Designing a minibinder for the ATP synthase epsilon chain

The target was the ATP synthase epsilon chain from Acidobacteriota: MEPGQLTLTVVTPERAVVEGVACDSVRLPTERGEIGILPGHTPLVALLGVGVVTWKDGKTQGSVAVRNGFVEVGSDAVRVLADLAASPETVDASAAAAERGDAERRRGQVVGDEQLDAVNEDAVWAESRLALVSSAPPRSR

The starting minibinder was: SEVERYEKLVKELGGDPEVNKELLERLKELVENKADREEIIKILGLFFLSLRKSDDSEETERIKFELYRVIKKIGKNPDDIVYLASKLVIILNQ

Predicted structure:
């Protein structure tokens, strides 16, 4: 591993979604907000939130959507242990848009704060997957 | 007692995938049955020690991921969950 780089791994119980990619930085959602990780970051453990994990390697970058779990940060490694994850290649935009619409309808029917939090989480999960494909390949010339 | 049995098992065979699987399943059972927190924490601690003796195989990583999910159910609140998970990370890096 080159000095000044991180290795990012994102796994779910079923499979590895990101397999040890070298990168200069990682941004990821935690329960307390989005955080950025650079090489040499102090070790920590955090609760993964719902949103998009992004990483950069020079001019290139990648992203995956995640929903809940854990983040392990070591000196030169970031391991995301996600309950659910989706890569851009696997996103079904129509299904995610339908899920977002369903969450919005349920939001108008929710009575308690805990039910509202759950519906908002569903909305953010759908929005996170849609965000992966918002940078879809350029339209035909 | 059950704790003493597991203490001996971990001392003699800690790190063995079958020992790790047994500890994981027992821990899940204790959590599901809402056993006393002290008992759950004792078994959790023994599991940490067994994992420290474990190899870096994919099986061990899968077991560790399942343990993180169980820790999420053991913790009283988000800070407690992070505390318990942090102890695992500390032990594994020793």
């Amino acid at each position: 591993m080159e000095p000044g780089q991180l290795t990012l791994t994102v796994v779910t119980p079923e499979r590895a979604v990101v397999e040890g990619v070298a990168c200069d930085s990682v941004r990821l959602p935690t329960e307390r907000g989005e955080i950025g990780i650079l090489p040499g970051h102090t070790p920590l453990v955090a609760l993964l939130g719902v949103g998009v994990v992004t990483w950069k390697d020079g001019k290139t970058q990648g992203s995956v959507a995640v929903r809940n779990g854990f983040v392990e940060v070591g000196s030169d490694a970031v391991r995301v242990l996600a309950d659910l994850a989706a890569s851009p290649e696997t996103v079904d935009a129509s299904a995610a848009a339908a899920e977002r619409g369903d969450a919005e309808r349920r939001r108008g029917q929710v009575v308690g704060d805990e039910q509202l939090d759950a519906v908002n989480e569903d909305a953010v999960w759908a929005e996170s997957r849609l965000a992966l494909v918002s940078s879809a390949p350029p339209r035909s010339r | 007692s059950e704790v003493e049995r597991y203490e001996k098992l971990v001392k003699e065979l800690g790190g063995d995938p079958e020992v790790n699987k047994e500890l994981l399943e027992r821990l899940k059972e204790l959590v599901e049955n809402k056993a006393d927190r002290e008992e759950i924490i004792k078994i959790l601690g023994l599991f940490f020690l067994s994992l420290r003796k474990s190899d870096d195989s994919e099986e061990t990583e899968r077991i560790k991921f399942e343990l993180y999910r169980v820790i999420k159910k053991i913790g009283k609140n988000p800070d407690d969950i992070v505390y318990l998970a942090s102890k695992l990370v500390i032990i594994l890096n020793q």

All structures and binding outcomes described here were predicted by computer, and none was measured in an experiment.

1. The p.Tyr68Phe/p.Pro78Ala form was predicted to bind worse than the starting design. On binder helix 4, Tyr68 had rested against the target's Phe70, Glu72 and Leu81 and hydrogen-bonded to Glu72. Binder Pro78, on helix 5, had grazed target Glu31 and Leu47. The variant could not be placed reliably, so neither the missing hydroxyl nor the missing proline ring could be blamed. The starting design remained the current lead.

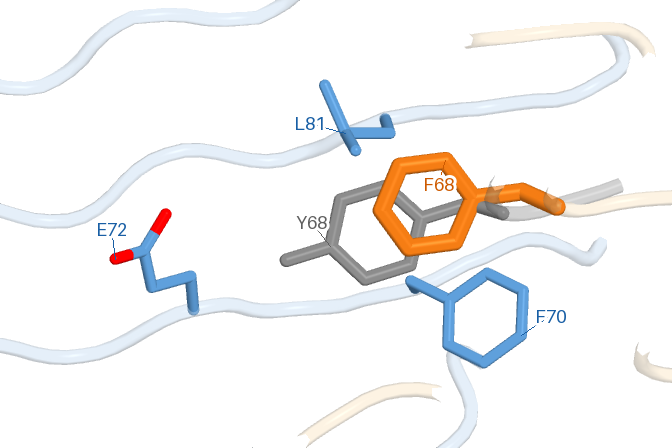
The p.Tyr68Phe change, with the old side chain in gray, the new one in orange, and target Phe70, Glu72 and Leu81 in blue. Throughout, dashed lines are the polar contacts of just the one model drawn; the description keeps to bonds found in a majority of the models.

2. What p.Ser86Gly did was boost predicted binding. The helix 5 serine had only brushed target Val45, and glycine made no lasting contact, but the binder shifted. Its Phe48 reached target Val45 and Phe70, and its Glu61 reached Val11. Binder Tyr68 lost its hydrogen bond to target Glu72 and its contact with Leu81, while binder Arg69 lost a salt bridge to target Asp83. Removing the side chain may have let the surfaces settle together better. The change was kept.

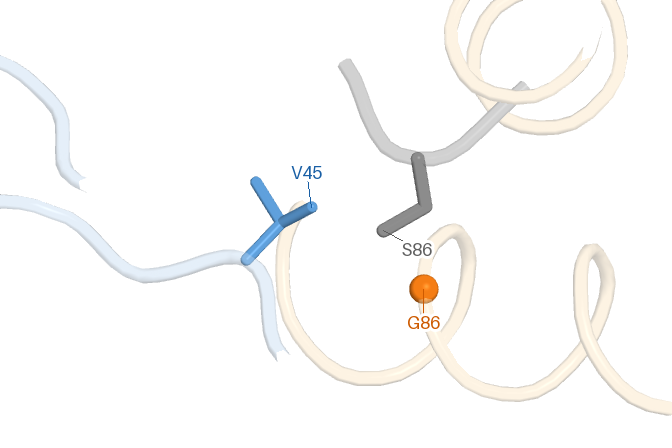
The p.Ser86Gly change beside target Val45.

3. For p.Phe48Trp/p.Asp79Tyr/p.Val82Ile, the computed verdict was a large loss. In the current lead, Phe48 on helix 3 touched target Val45 and Phe70. On helix 5, Asp79 formed a salt bridge with target Arg32, and Val82 covered target Val45, Ala46 and Leu47. All three replacements were bulkier and one removed a charge, but no dependable binding arrangement emerged to show what mattered. None was kept.

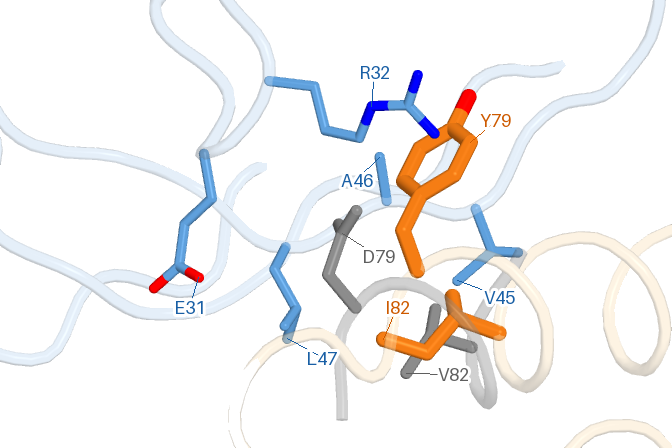
The p.Asp79Tyr/p.Val82Ile changes with target Glu31, Arg32, Val45, Ala46 and Leu47.

4. With p.Glu61Gln/p.Lys72Arg/p.Asp79Asn on the binder, predicted binding fell far below the current lead's. Binder Glu61 and Asp79 had paired with target Arg79 and Arg32 respectively, while binder Lys72 just reached target Asp83. Neutral amides cannot form those salt bridges, which may have contributed, though the modelled complex was too uncertain to tell. The set was dropped.

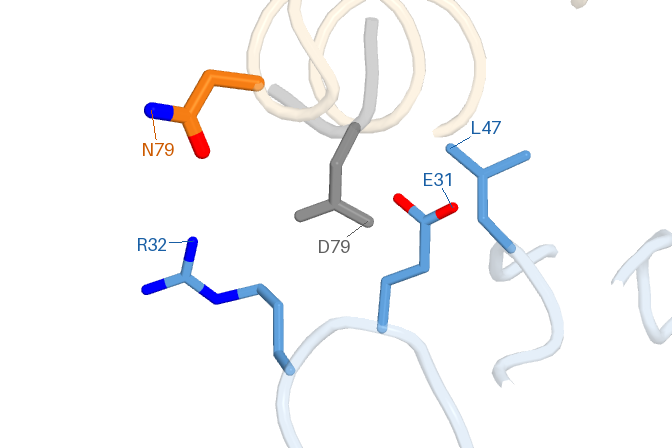
The p.Asp79Asn change near target Glu31, Arg32 and Leu47.

5. The p.Ile41Val/p.Lys64Arg pair was predicted to enhance affinity. Binder position 41, on helix 3, had no consistent target contact before or after. On helix 4, Arg64 preserved lysine's salt bridge with target Glu72 and its packing against Leu81, and added contact with target Arg79 despite their shared charge. Arginine's broad, flat end may suit this strand surface, although it was not tested alone. Both changes joined the current lead.

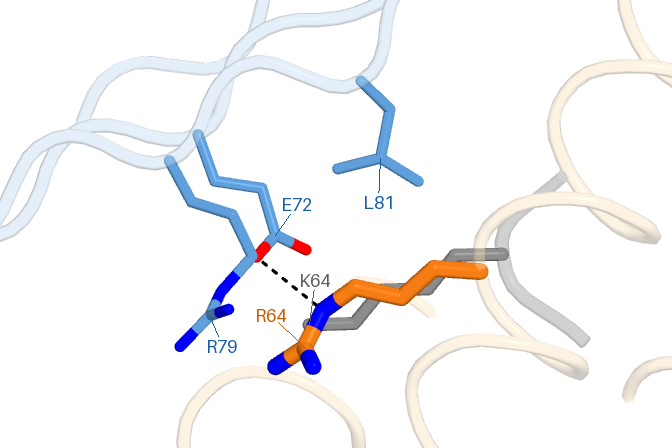
The p.Lys64Arg change among target Glu72, Arg79 and Leu81.

6. Applied to the current lead, p.Lys72Arg/p.Val89Met strongly disfavored modelled binding. Binder Arg72 retained the salt bridge to target Asp83, and Met89 on helix 5 reached target Val45 and Glu72, where valine had made no regular contact. The binder also moved, gaining some contacts but losing those from its Phe48, Arg52 and Asp56 to target Val45, Pro43 and Arg79 respectively. That rearrangement may have cost more than it brought, and the pair was discarded.

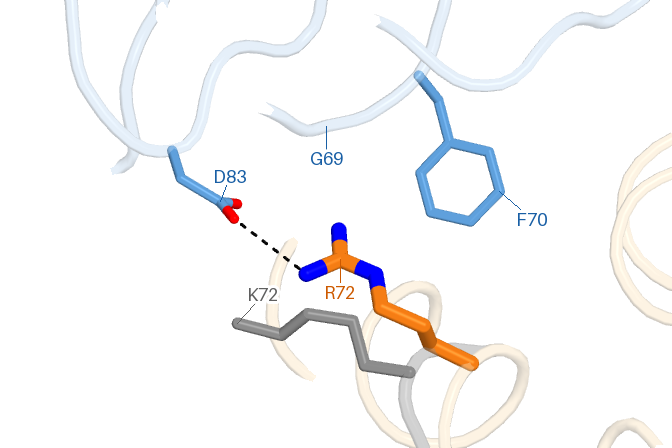
The p.Lys72Arg change with target Gly69, Phe70 and Asp83.

7. Against the target, the p.Ile43Leu/p.Glu61Ile form was predicted to perform far worse than the current lead. Binder position 43 stayed off the interface, while Ile61 settled against target Val11, which glutamate had only skimmed. The binder shifted here too, separating its Phe48, Arg52 and Arg64 from target Val45, Pro43 and Arg79 respectively. The contacts did not reveal which change caused the movement, and the current lead stood.

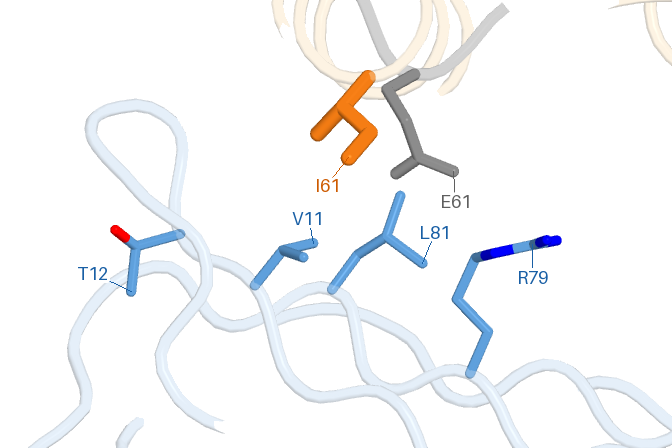
The p.Glu61Ile change near target Val11, Thr12, Arg79 and Leu81.

8. The effect of p.Glu61Ile/p.Tyr68Leu/p.Ile91Glu was to raise predicted binding, and all three were carried forward. Binder Leu68 still lay against target Gly69 and Phe70, without tyrosine's hydrogen bonds to the Gly69 backbone and Asp83. Binder Ile61 again met target Val11, and position 91 had no stable contact in either form. Elsewhere, binder Phe65 gained target Ala82, and binder Arg69 regained target Asp83. No single change could take the credit, but Ile61 was evidently acceptable in this company.

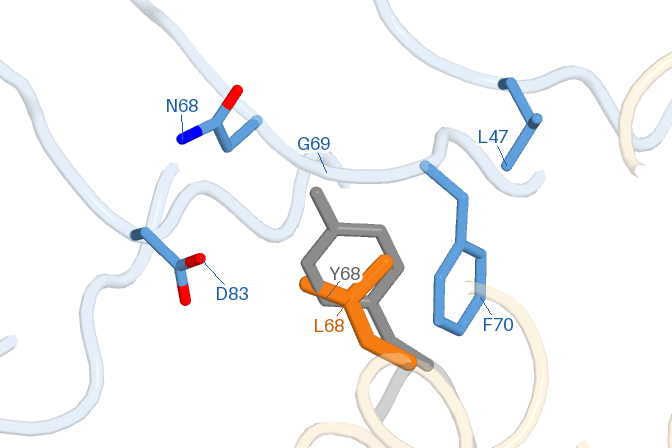
The p.Tyr68Leu change with target Leu47, Asn68, Gly69, Phe70 and Asp83.

9. The prediction for p.Arg64Asp/p.Val82Met/p.Ile90Trp came back as a heavy loss. Binder Asp64 formed a salt bridge with target Arg79 but gave up arginine's bridge to Glu72 and its contact with Phe70. The binder's larger Met82 and Trp90 extended to target Phe70 and Thr42 respectively. Pairing with Glu72 may matter more than relieving the repulsion from Arg79, though the added bulk could also have hurt. All three were left behind.

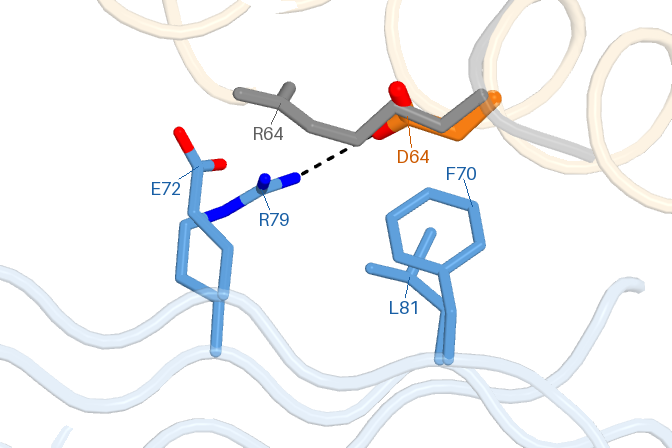
The p.Arg64Asp change among target Phe70, Glu72, Arg79 and Leu81.

10. Putting p.Phe48Thr/p.Arg52Tyr/p.Phe65Trp on the binder sent computed binding sharply down. Thr48 still touched target Val45, and Tyr52 kept target Pro43 while adding a backbone hydrogen bond with Glu72. Binder Trp65 held target Val11, Thr12, Pro13 and Leu81 but lost Ala82, and binder Ile61 came off Val11. The larger ring may have fitted this patch poorly, but the round did not isolate it. Nothing was adopted.

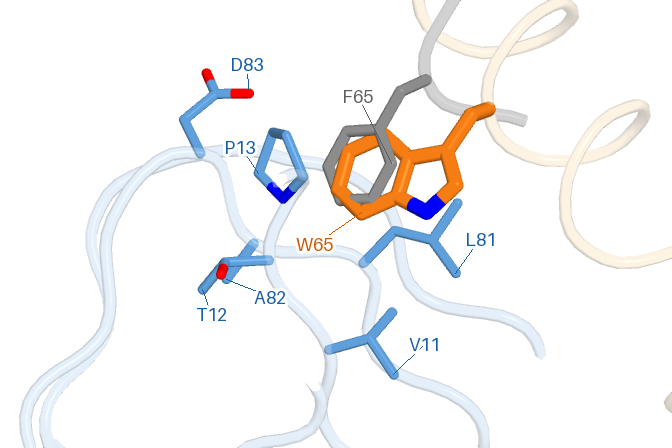
The p.Phe65Trp change against target Val11, Thr12, Pro13, Leu81 and Ala82.

11. On its own, p.Leu68Thr was predicted to be strongly affinity-reducing. The binder's leucine had covered target Gly69 and Phe70, whereas threonine reached only Phe70. A short, polar side chain probably covers the flat patch beside a glycine less well than a longer hydrophobic one. Leucine stayed.

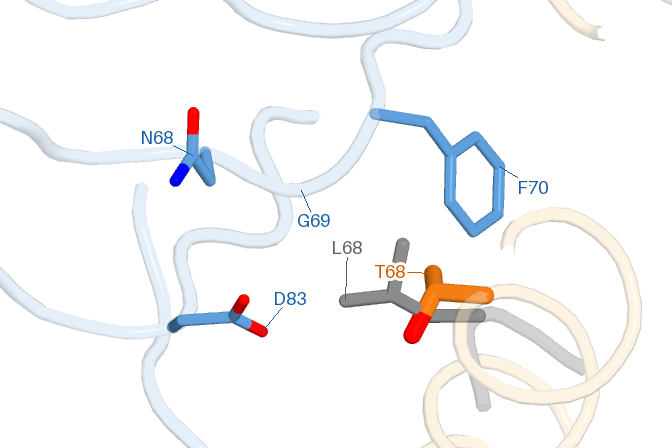
The p.Leu68Thr change beside target Asn68, Gly69, Phe70 and Asp83.

12. Added to the current lead, p.Asp56Met/p.Val89Met favored predicted binding, and both were kept. In a binder loop, Met56 traded aspartate's salt bridge with target Arg79 for packing against Arg79 and Val11. Binder Met89 lay against target Pro43 and Val45, where valine had hardly reached Pro43. The added nonpolar contact apparently outweighed the losses, which included binder Arg64's packing with target Arg79 and binder Arg69's bridge to target Asp83. Met89 had been part of a large loss in round 6, so its context seemed to matter.

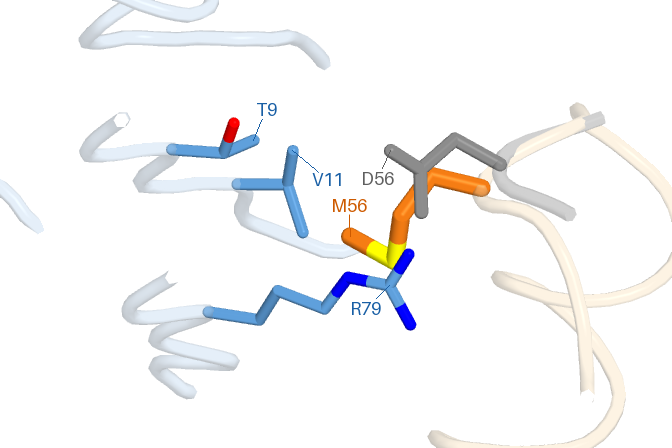
The p.Asp56Met change with target Thr9, Val11 and Arg79.

13. The p.Leu51Tyr form performed far worse than the current lead in the predictions. On helix 3, leucine had made only glancing contact with target Glu72 and Arg79. Tyrosine pressed onto target Phe70 and Glu72, while binder Arg64 lost its packing against both and binder Leu68 lost Phe70. The new ring seems to have crowded out better-placed neighbors, and it was rejected.

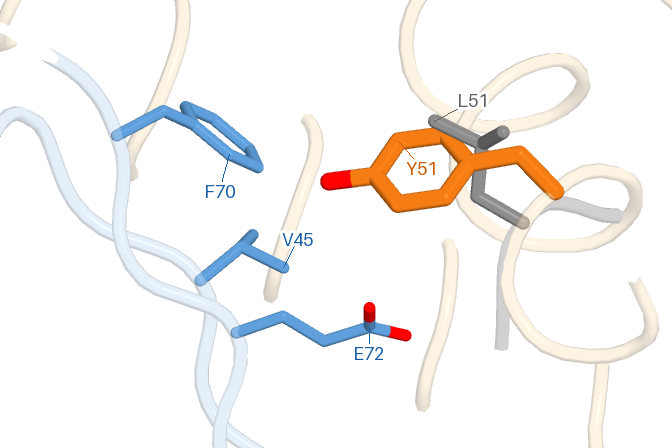
The p.Leu51Tyr change near target Val45, Phe70 and Glu72.

14. What p.Lys72His/p.Tyr83Glu did, basically, was leave expected binding as it was. Binder His72 lost lysine's salt bridge to target Asp83, while binder Glu83 replaced tyrosine's packing against target Arg32 with a salt bridge. The binder's Arg69 picked up target Asp83, and its Ile71 and Pro78 met target Leu47. Gains and losses may have cancelled, and the current lead was unchanged.

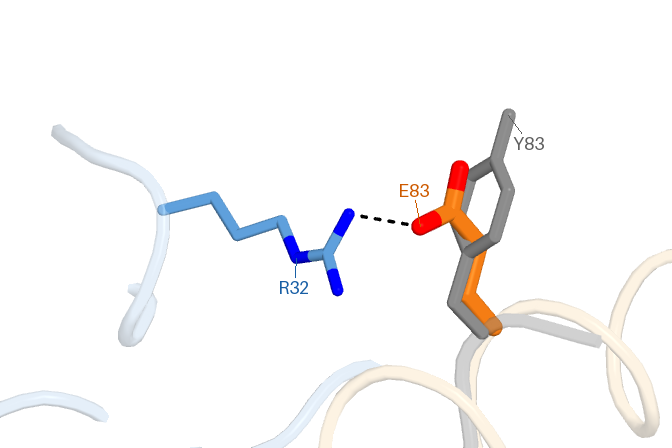
The p.Tyr83Glu change beside target Arg32.

15. With p.Ser54Val/p.Tyr83Trp on the binder, predicted binding was about flat. Loop position 54 kept its hydrogen bond with target Arg79, plausibly because that bond used the backbone. Binder Trp83 leaned on target Arg32 as tyrosine had, and binder Met56 added contact with target Leu81. Neither change was carried forward.

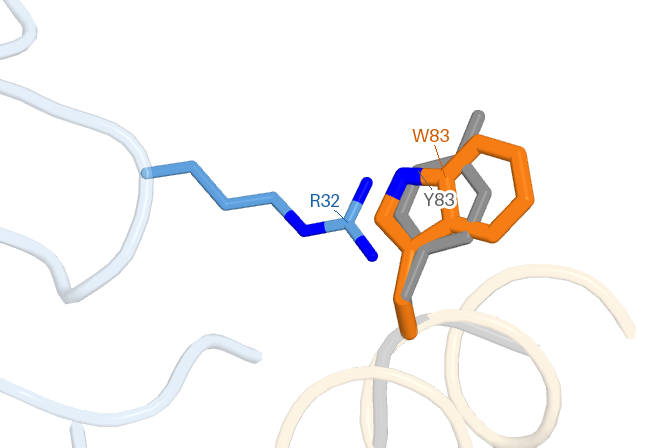
The p.Tyr83Trp change next to target Arg32.

16. The p.Phe65Tyr/p.Asp79Trp pair was computed to reduce affinity greatly. Binder Tyr65 hydrogen-bonded to the backbone of target Val11 and Ala82 but no longer packed against Val11. Binder Trp79 spread over target Thr30, Glu31, Arg32 and Ala46 at the expense of the Arg32 salt bridge, while the binder's Val82 and Tyr83 lost Ala46 and Arg32 respectively. Burying a hydroxyl, losing a charge pair or crowding could each have been responsible, and the pair was dropped.

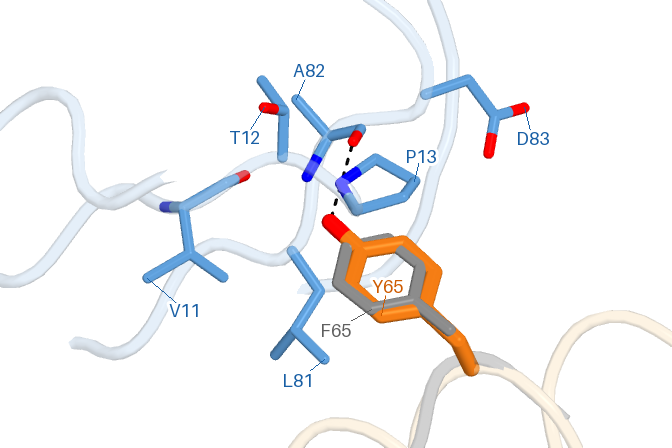
The p.Phe65Tyr change among target Val11, Thr12, Pro13, Leu81, Ala82 and Asp83.

The best design overall came from round 12 and was predicted to bind far better than the start. It carried p.Ile41Val/p.Asp56Met/p.Glu61Ile/p.Lys64Arg/p.Tyr68Leu/p.Ser86Gly/p.Val89Met/p.Ile91Glu, and its interface was modelled with confidence.

Its sequence was: SEVERYEKLVKELGGDPEVNKELLERLKELVENKADREEIVKILGLFFLSLRKSDMSEETIRIRFELLRVIKKIGKNPDDIVYLAGKLMIELNQ

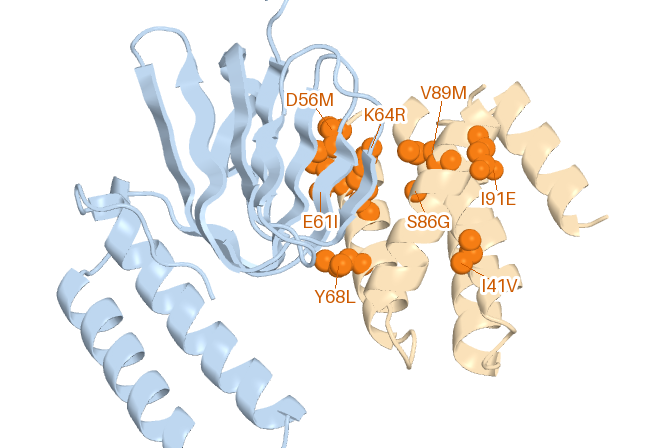
The whole final complex, with the target in pale blue, the binder in pale orange, and side chains that differ from the start as orange spheres.

For this target, the predictions favored hydrophobic cover across the strands. Binder Met56 and Ile61 met target Val11, binder Phe65 spanned Val11 to Pro13 plus Leu81 and Ala82, and binder Leu68 covered Gly69 and Phe70. The binder's Phe48, Val82, Met89 and Ile90, together with Arg52, covered target Pro43 and Val45 to Leu47. Single changes gave the clearest evidence, supporting glycine over serine at binder position 86, leucine over threonine at 68, and leucine over tyrosine at 51.

Around that core, the favored design matched charges: its Arg64 paired with target Glu72, its Lys72 with target Asp83, and its Asp79 and Asp80 with target Arg32. Binder positions 54 and 83 looked tolerant of substitution. The predictions argued against removing the acid at binder position 79, reversing the charge at 64, enlarging Phe65 or putting arginine at 72, though these were only tested alongside other changes. Extra bulk often made new contacts while predicted binding fell, so a larger side chain was best judged by what its neighbors lost as well as by what it gained.